Scientist: The target is a bacterial cytoplasmic protein, possibly just one domain of it: MKYISQIMLFLFILLFLSNKSNAQDAVKVDPEHYKVEFENDQVRVLRITYGPGEKSVMHSHSEGVVVELTDGTTKMTFPDGTSKEMSSKAGDVGWAPAGKHQPENLSDKPFEVIQIELKTKKEN

The starting design is an 81-residue minibinder: SLLRRRAVEIAIALLRPPEIPDDASNEEARRILMYNAYRVLAAGLERGLEEFPDADPEELAELRSLYEEMRRRVEELEREQ

Co-folded model of the target and the binder:
Amino acid sequence: MKYISQIMLFLFILLFLSNKSNAQDAVKVDPEHYKVEFENDQVRVLRITYGPGEKSVMHSHSEGVVVELTDGTTKMTFPDGTSKEMSSKAGDVGWAPAGKHQPENLSDKPFEVIQIELKTKKEN
Amino acid sequence: SLLRRRAVEIAIALLRPPEIPDDASNEEARRILMYNAYRVLAAGLERGLEEFPDADPEELAELRSLYEEMRRRVEELEREQ
């Protein structure tokens, strides 16, 4: 029963935080961990690397595909101060909604992810 | 596992994101990106199985299981078209 509550809270936070533009873009605020591998007018592909125990500042992403390259455990802290630990295995694929978070690599090994961000087609 | 990571990296390094039609809805773009991700992983996992036949049998079994899962995901998305 406790885990159902965590899923519902996570979904609520994501829904509440969606839509705000001009948020702190990950590549701008944390270029050491977030590097652009490819970009066109429709997508941006990031290679994301964290050394053991490293963490970022709070930043935002557009929605997109996440492909895990490493096994590991991360902690995601959200703007309301709540957090969630997530485990991953190399080859895991998921859809990440747009939002803000602060990741931390809880493992004593490097953490690496490919994220393919979908760009919005708005004029401004 | 190291073998699993190597297979995934081969897939990502060899393929670029697909072109998305200019008039695609967000849902269509999401489907295209997810479909491409599963196809890319299946291809890289298949190559990993071919390139490392002498790897630990338990690791190869895990890699084949993931390959089969990615193939199932591809087939599911193809049926939705």

Where does it sit?

Colleague: On a largely hydrophobic face of the target's strands. Binder helix 1 lies against target Leu69, Gly91 and Ile114, the following loop meets Phe38, Gln42 and Val43, and helix 2 covers Val65, Trp95 and Leu118. All structures and effects on binding here are computed predictions, not measurements.

Scientist: What does p.Asn36His do in helix 2?

Colleague: It brings a large predicted gain and becomes the working design. Asn36 has no steady contact, while histidine grazes target Ile116. Binder Asn26 gains a hydrogen bond to the target's Lys121 backbone, and helix 1 loses two salt bridges and some packing. With so light a direct contact, the benefit may be indirect.

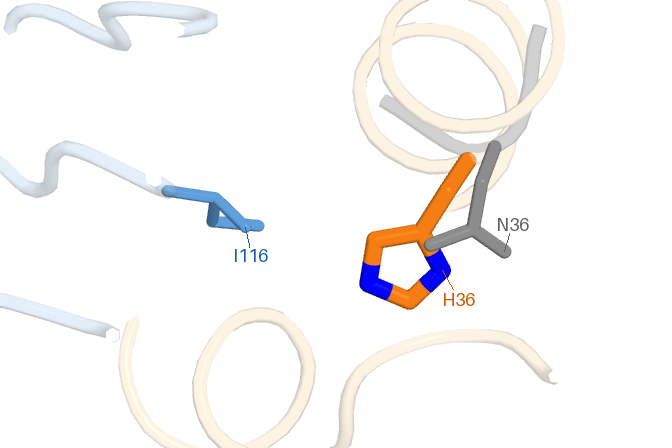
The p.Asn36His swap beside target Ile116, with the old side chain gray, the new orange and target residues blue. Each close-up shows one of several predicted models, with close polar atoms joined by dashes; some don't hold up in repeat predictions, and the text doesn't count them.

Scientist: With His36 kept, what about p.Ile20Ser in the loop?

Colleague: That candidate ranks far lower. Ile20 rests against target Gln42 and hydrogen-bonds to it through the backbone. With serine, the binder cannot be placed reliably, perhaps because the loop needs a larger, nonpolar support.

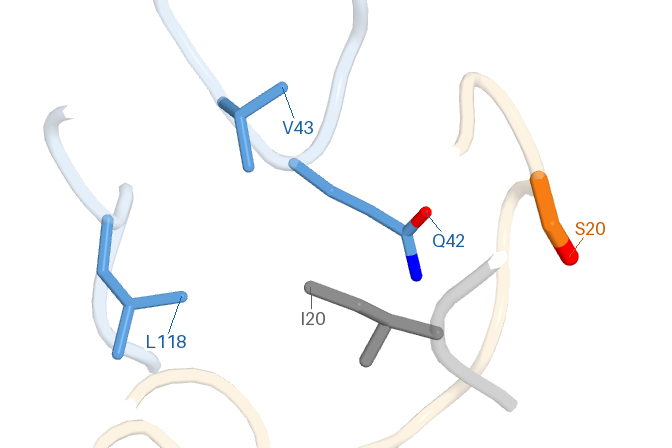
The p.Ile20Ser variant on the earlier pose, with target Gln42, Val43 and Leu118.

Scientist: And the longer p.Ile20Gln?

Colleague: Predicted binding is much weaker, with no dependable pose. Glutamine has length but is polar, so size alone seems unable to replace isoleucine.

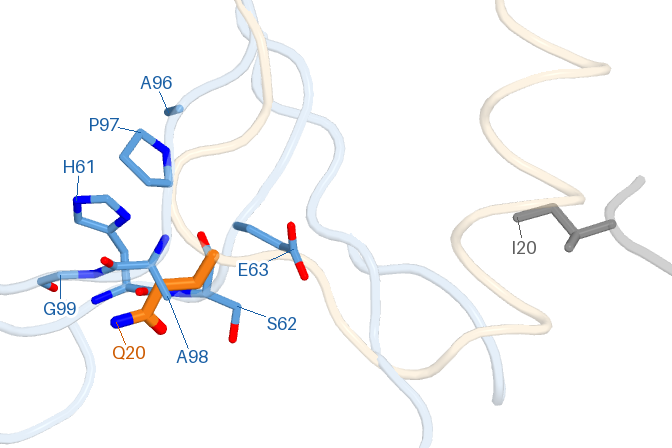
The p.Ile20Gln variant on the earlier pose, with target His61, Glu63 and Pro97.

Scientist: How does p.Arg30Leu fare in helix 2?

Colleague: It is a large predicted loss. Arg30 lies against target Trp95, and leucine leaves the docking uncertain. Arginine's reach and flat, charged tip may suit that aromatic ring better.

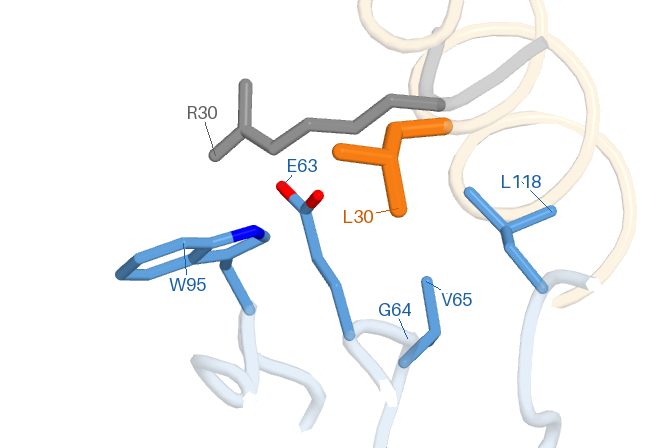
The p.Arg30Leu swap near target Glu63 and Trp95.

Scientist: What about p.Leu66Val in helix 3?

Colleague: It ranks lower. Leu66 brushes target Ala90 and Gly91, which the shorter valine no longer steadily reaches. Binder Arg4 picks up Ala90, apparently without compensating.

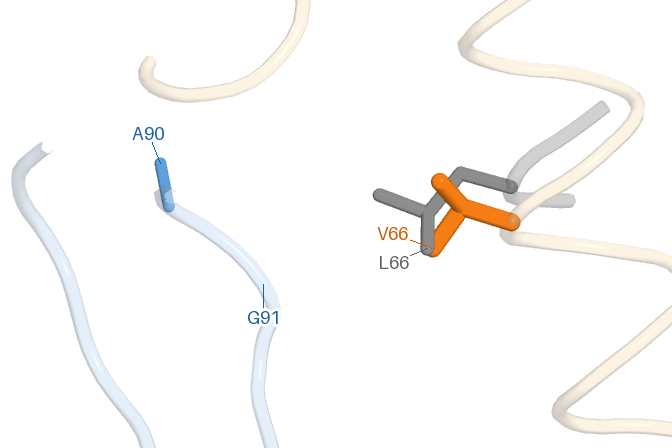
The p.Leu66Val swap near target Ala90 and Gly91.

Scientist: Back in the loop, p.Ile20Val?

Colleague: The modelled interface deteriorates sharply. Valine only skims target Gln42 and Leu118, the binder shifts, and its Asp22 and Asn26 lose hydrogen bonds to target Lys121. Even one missing carbon appears to unsettle this loop.

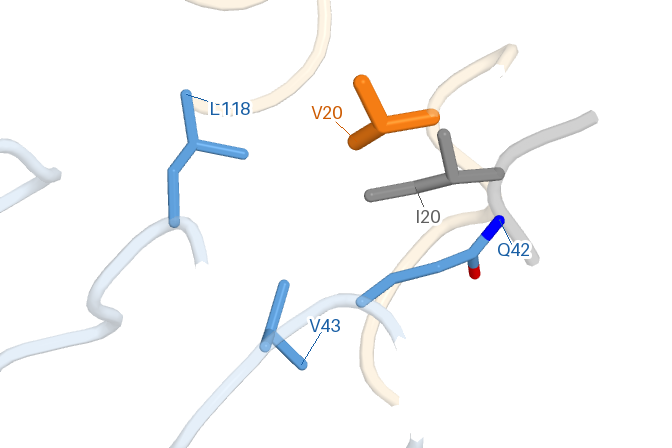
The p.Ile20Val swap with target Gln42, Val43 and Leu118.

Scientist: What happens with p.Leu33His in helix 2?

Colleague: It is a far poorer predicted binder. Leu33 nestles among target Val43, Trp95, Ile116 and Leu118. Histidine instead meets Val67, Leu69 and Gly91 in a different pose, suggesting that the original hydrophobic patch accommodates a polar ring badly.

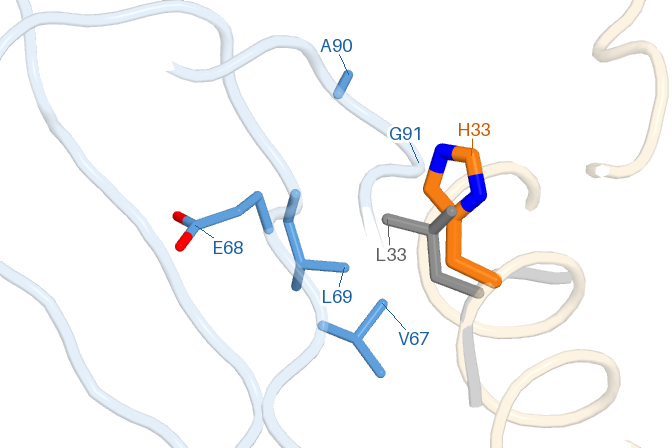
The p.Leu33His swap, old binder overlaid on the new pose, with target Val67, Leu69 and Gly91.

Scientist: And p.Ile20Asn?

Colleague: It ranks far lower, and no trustworthy pose emerges. Asparagine is near isoleucine in size but polar, again pointing to a need for nonpolar bulk beside target Gln42.

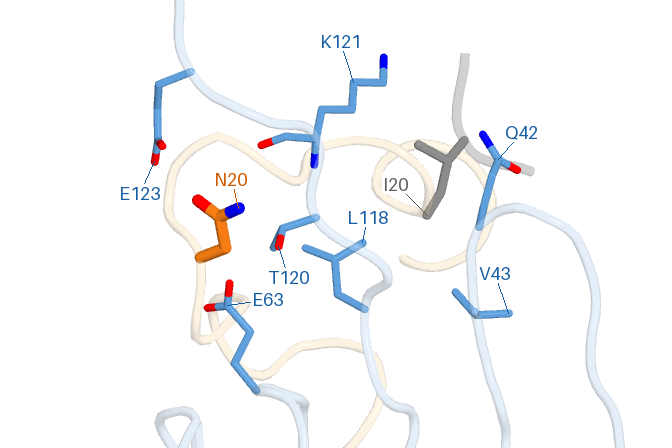
The p.Ile20Asn variant on the earlier pose, with target Gln42, Val43 and Leu118.

Scientist: What does p.Leu3Ala do at the start of helix 1?

Colleague: Predicted binding is essentially unchanged, and the swap is not kept. Alanine gives up leucine's contact with target Ala90, but binder Arg4 takes it over. Other contacts come and go, including some lost by binder Leu33, and may balance out.

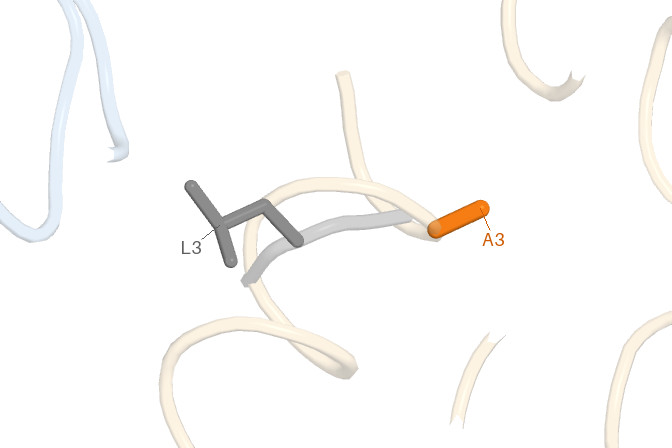
The p.Leu3Ala swap, old binder overlaid on the new pose.

Scientist: How about p.Leu33Val?

Colleague: A large predicted loss follows, and the binder's placement becomes uncertain. Valine is hydrophobic, but probably too short to fill leucine's space between target Val43 and Trp95. It also favors helices less.

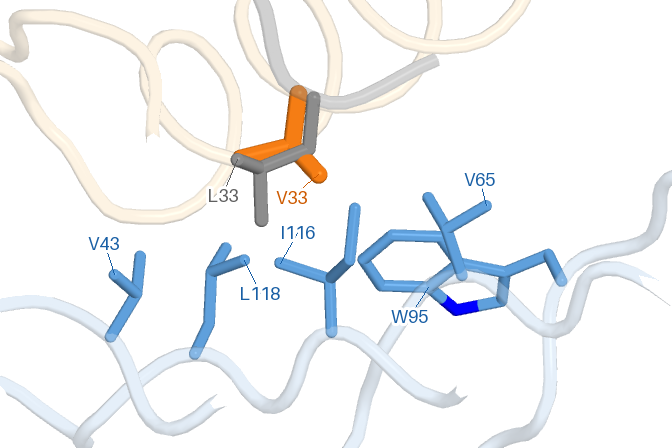
The p.Leu33Val swap among target Val43, Trp95, Ile116 and Leu118.

Scientist: And p.Pro21Trp in the loop?

Colleague: This candidate ranks much lower. Pro21 lightly touches target Gln42 and Lys121, whereas tryptophan yields no reliable arrangement. Lost rigidity or added bulk could be responsible.

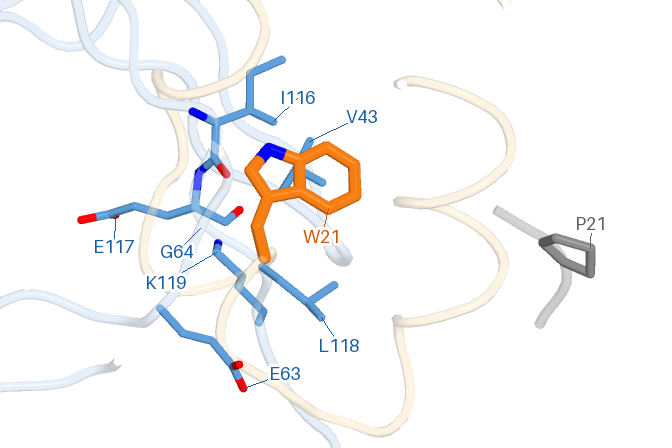
The p.Pro21Trp variant on the earlier pose, with target Val43, Ile116 and Leu118.

Scientist: What comes of p.Arg30Pro?

Colleague: Much weaker predicted binding, without a settled pose. Like leucine, proline lacks arginine's reach along target Trp95, and it may also distort helix 2.

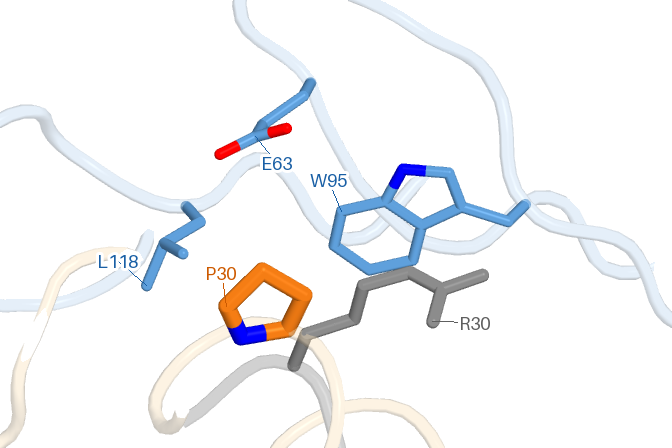
The p.Arg30Pro swap near target Glu63, Trp95 and Leu118.

Scientist: Next door in that helix, p.Ala29Trp?

Colleague: It makes a far poorer predicted binder. Alanine's methyl group fits against target Leu118. Tryptophan leaves the pose unresolved, plausibly because there is no room for its rings.

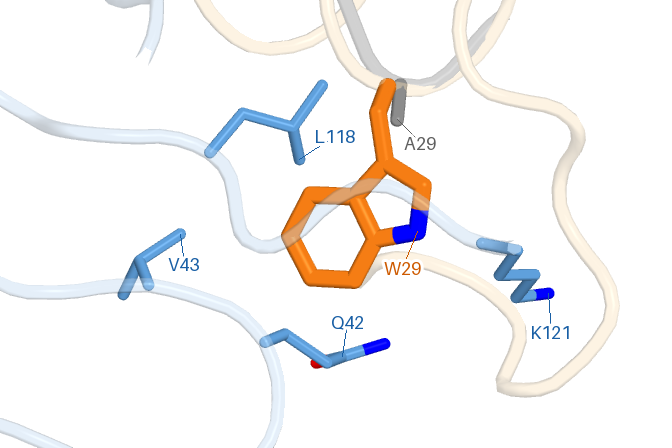
The p.Ala29Trp variant on the earlier pose, with target Gln42, Leu118 and Lys121.

Scientist: What about p.Leu14Ile in helix 1?

Colleague: The modelled interface deteriorates greatly. Leu14 presses on target Val67 and Ile114, while isoleucine holds no steady contact. The two are isomers, so the position of the branch likely matters. New contacts from binder Arg4 and Arg5 do not rescue it.

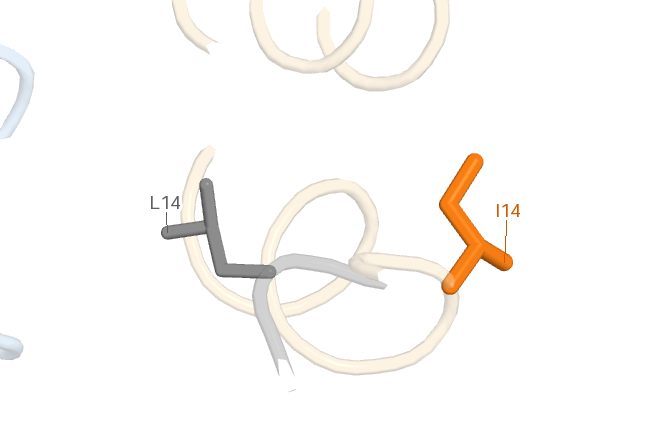
The p.Leu14Ile swap, old binder overlaid on the new pose.

Scientist: And p.Asn26Asp, early in helix 2?

Colleague: That is a large predicted loss. Asn26 touches target Thr120 and hydrogen-bonds to the Lys121 backbone. Aspartate loses both and puts a negative charge near target Glu63, which probably repels it.

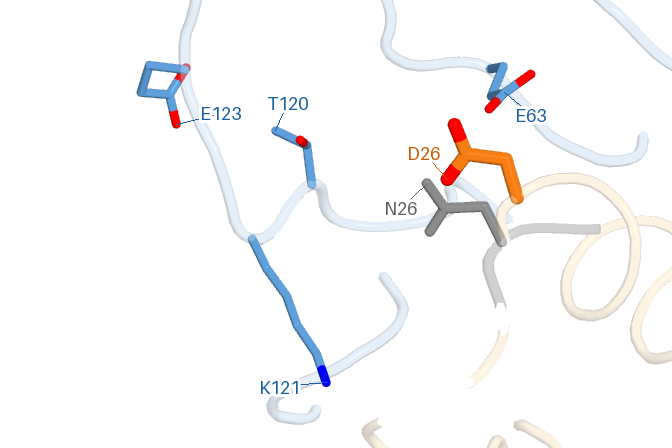
The p.Asn26Asp swap with target Glu63, Thr120 and Lys121.

Scientist: How does p.Leu33Tyr compare?

Colleague: It ranks far lower. Of leucine's target partners, tyrosine keeps only Leu118. The pose shifts, separating binder Pro17 from target Phe38 and binder Ile20 from target Gln42. The ring seems too large for this spot.

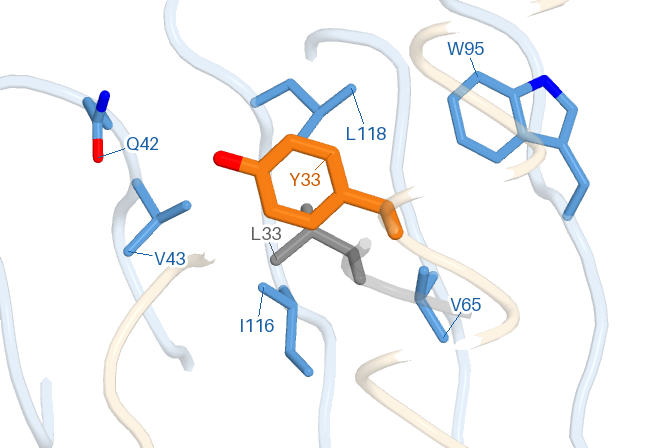
The p.Leu33Tyr swap among target Val43, Trp95 and Leu118.

Scientist: What does p.Ala29Arg do?

Colleague: Predicted binding is far weaker. Arginine trades alanine's contact with target Leu118 for a hydrogen bond to the Lys119 backbone and packing against Lys121. Meanwhile binder Asn26 loses its contacts and Leu33 leaves target Val43, so the long side chain appears to disturb its neighbours.

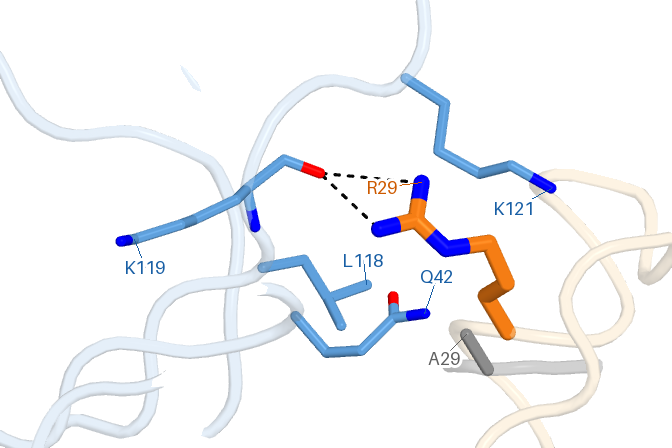
The p.Ala29Arg swap with target Leu118, Lys119 and Lys121.

Scientist: And the opposite charge, p.Ala29Glu?

Colleague: It too ranks far lower, with no convincing placement. Alongside tryptophan and arginine, this suggests that the space by target Leu118 limits size regardless of charge.

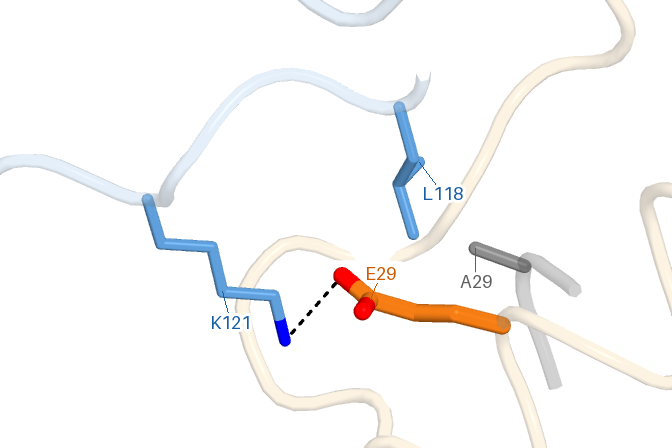
The p.Ala29Glu swap near target Leu118 and Lys121.

Scientist: What about p.Asn26Tyr?

Colleague: The modelled interface improves, and this becomes the working design. Tyrosine hydrogen-bonds to target Glu63 and Trp95 and lies against Glu63, Leu118, Thr120, Lys121 and Lys122. The hydrogen bonds from binder Asn26 and Asp22 to target Lys121 disappear. Broad ring packing probably outweighs them, helped by a hydroxyl that can donate to the carboxylate aspartate would repel.

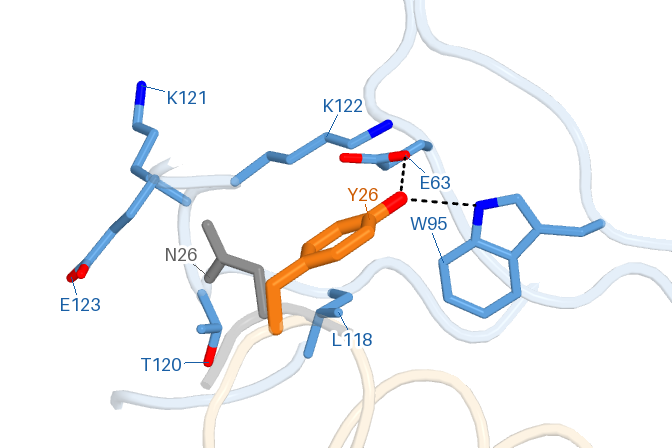
The p.Asn26Tyr swap with target Glu63, Trp95, Leu118 and Lys121.

Scientist: Which design comes out best overall?

Colleague: The one with p.Asn36His + p.Asn26Tyr, which ranks far higher than the start and has a confidently predicted interface: SLLRRRAVEIAIALLRPPEIPDDASYEEARRILMYHAYRVLAAGLERGLEEFPDADPEELAELRSLYEEMRRRVEELEREQ

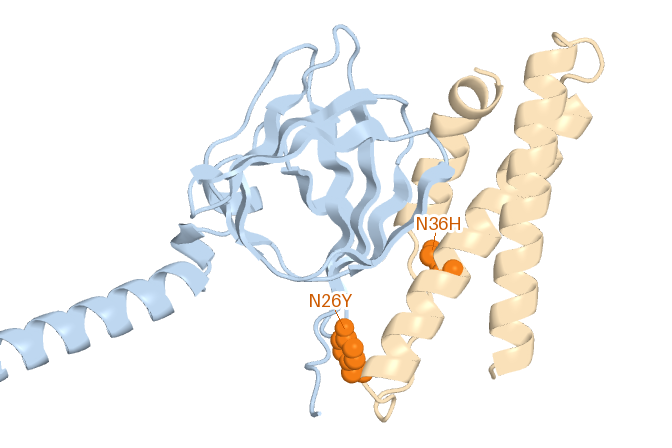
The final complex, target pale blue and binder pale orange, with p.Asn36His + p.Asn26Tyr as orange spheres.

Scientist: So what does this target want from a binder?

Colleague: The predictions favor closely fitted nonpolar side chains: binder Leu33 in the patch formed by target Val43, Trp95, Ile116 and Leu118, binder Leu14 against target Val67 and Ile114, and a small Ala29 against target Leu118. Binder Pro17, Met34, Tyr38 and Leu41 extend that surface, though no swap tests them.

Around this core, they favor the binder's Ile20 and Pro21 beside target Gln42, its Arg30 along target Trp95, histidine at 36, leucine at 66, and a tyrosine at 26 that both packs and hydrogen-bonds. Binder Leu3 seems dispensable, and helix 1's salt bridges do not track with stronger predicted binding.

They argue against bulk at binder positions 21 and 29, negative charge near target Glu63, and polar replacements at binder positions 20 and 33. Even conservative swaps at 14, 20 and 33 bring large predicted losses, so shape appears to matter as well as hydrophobicity.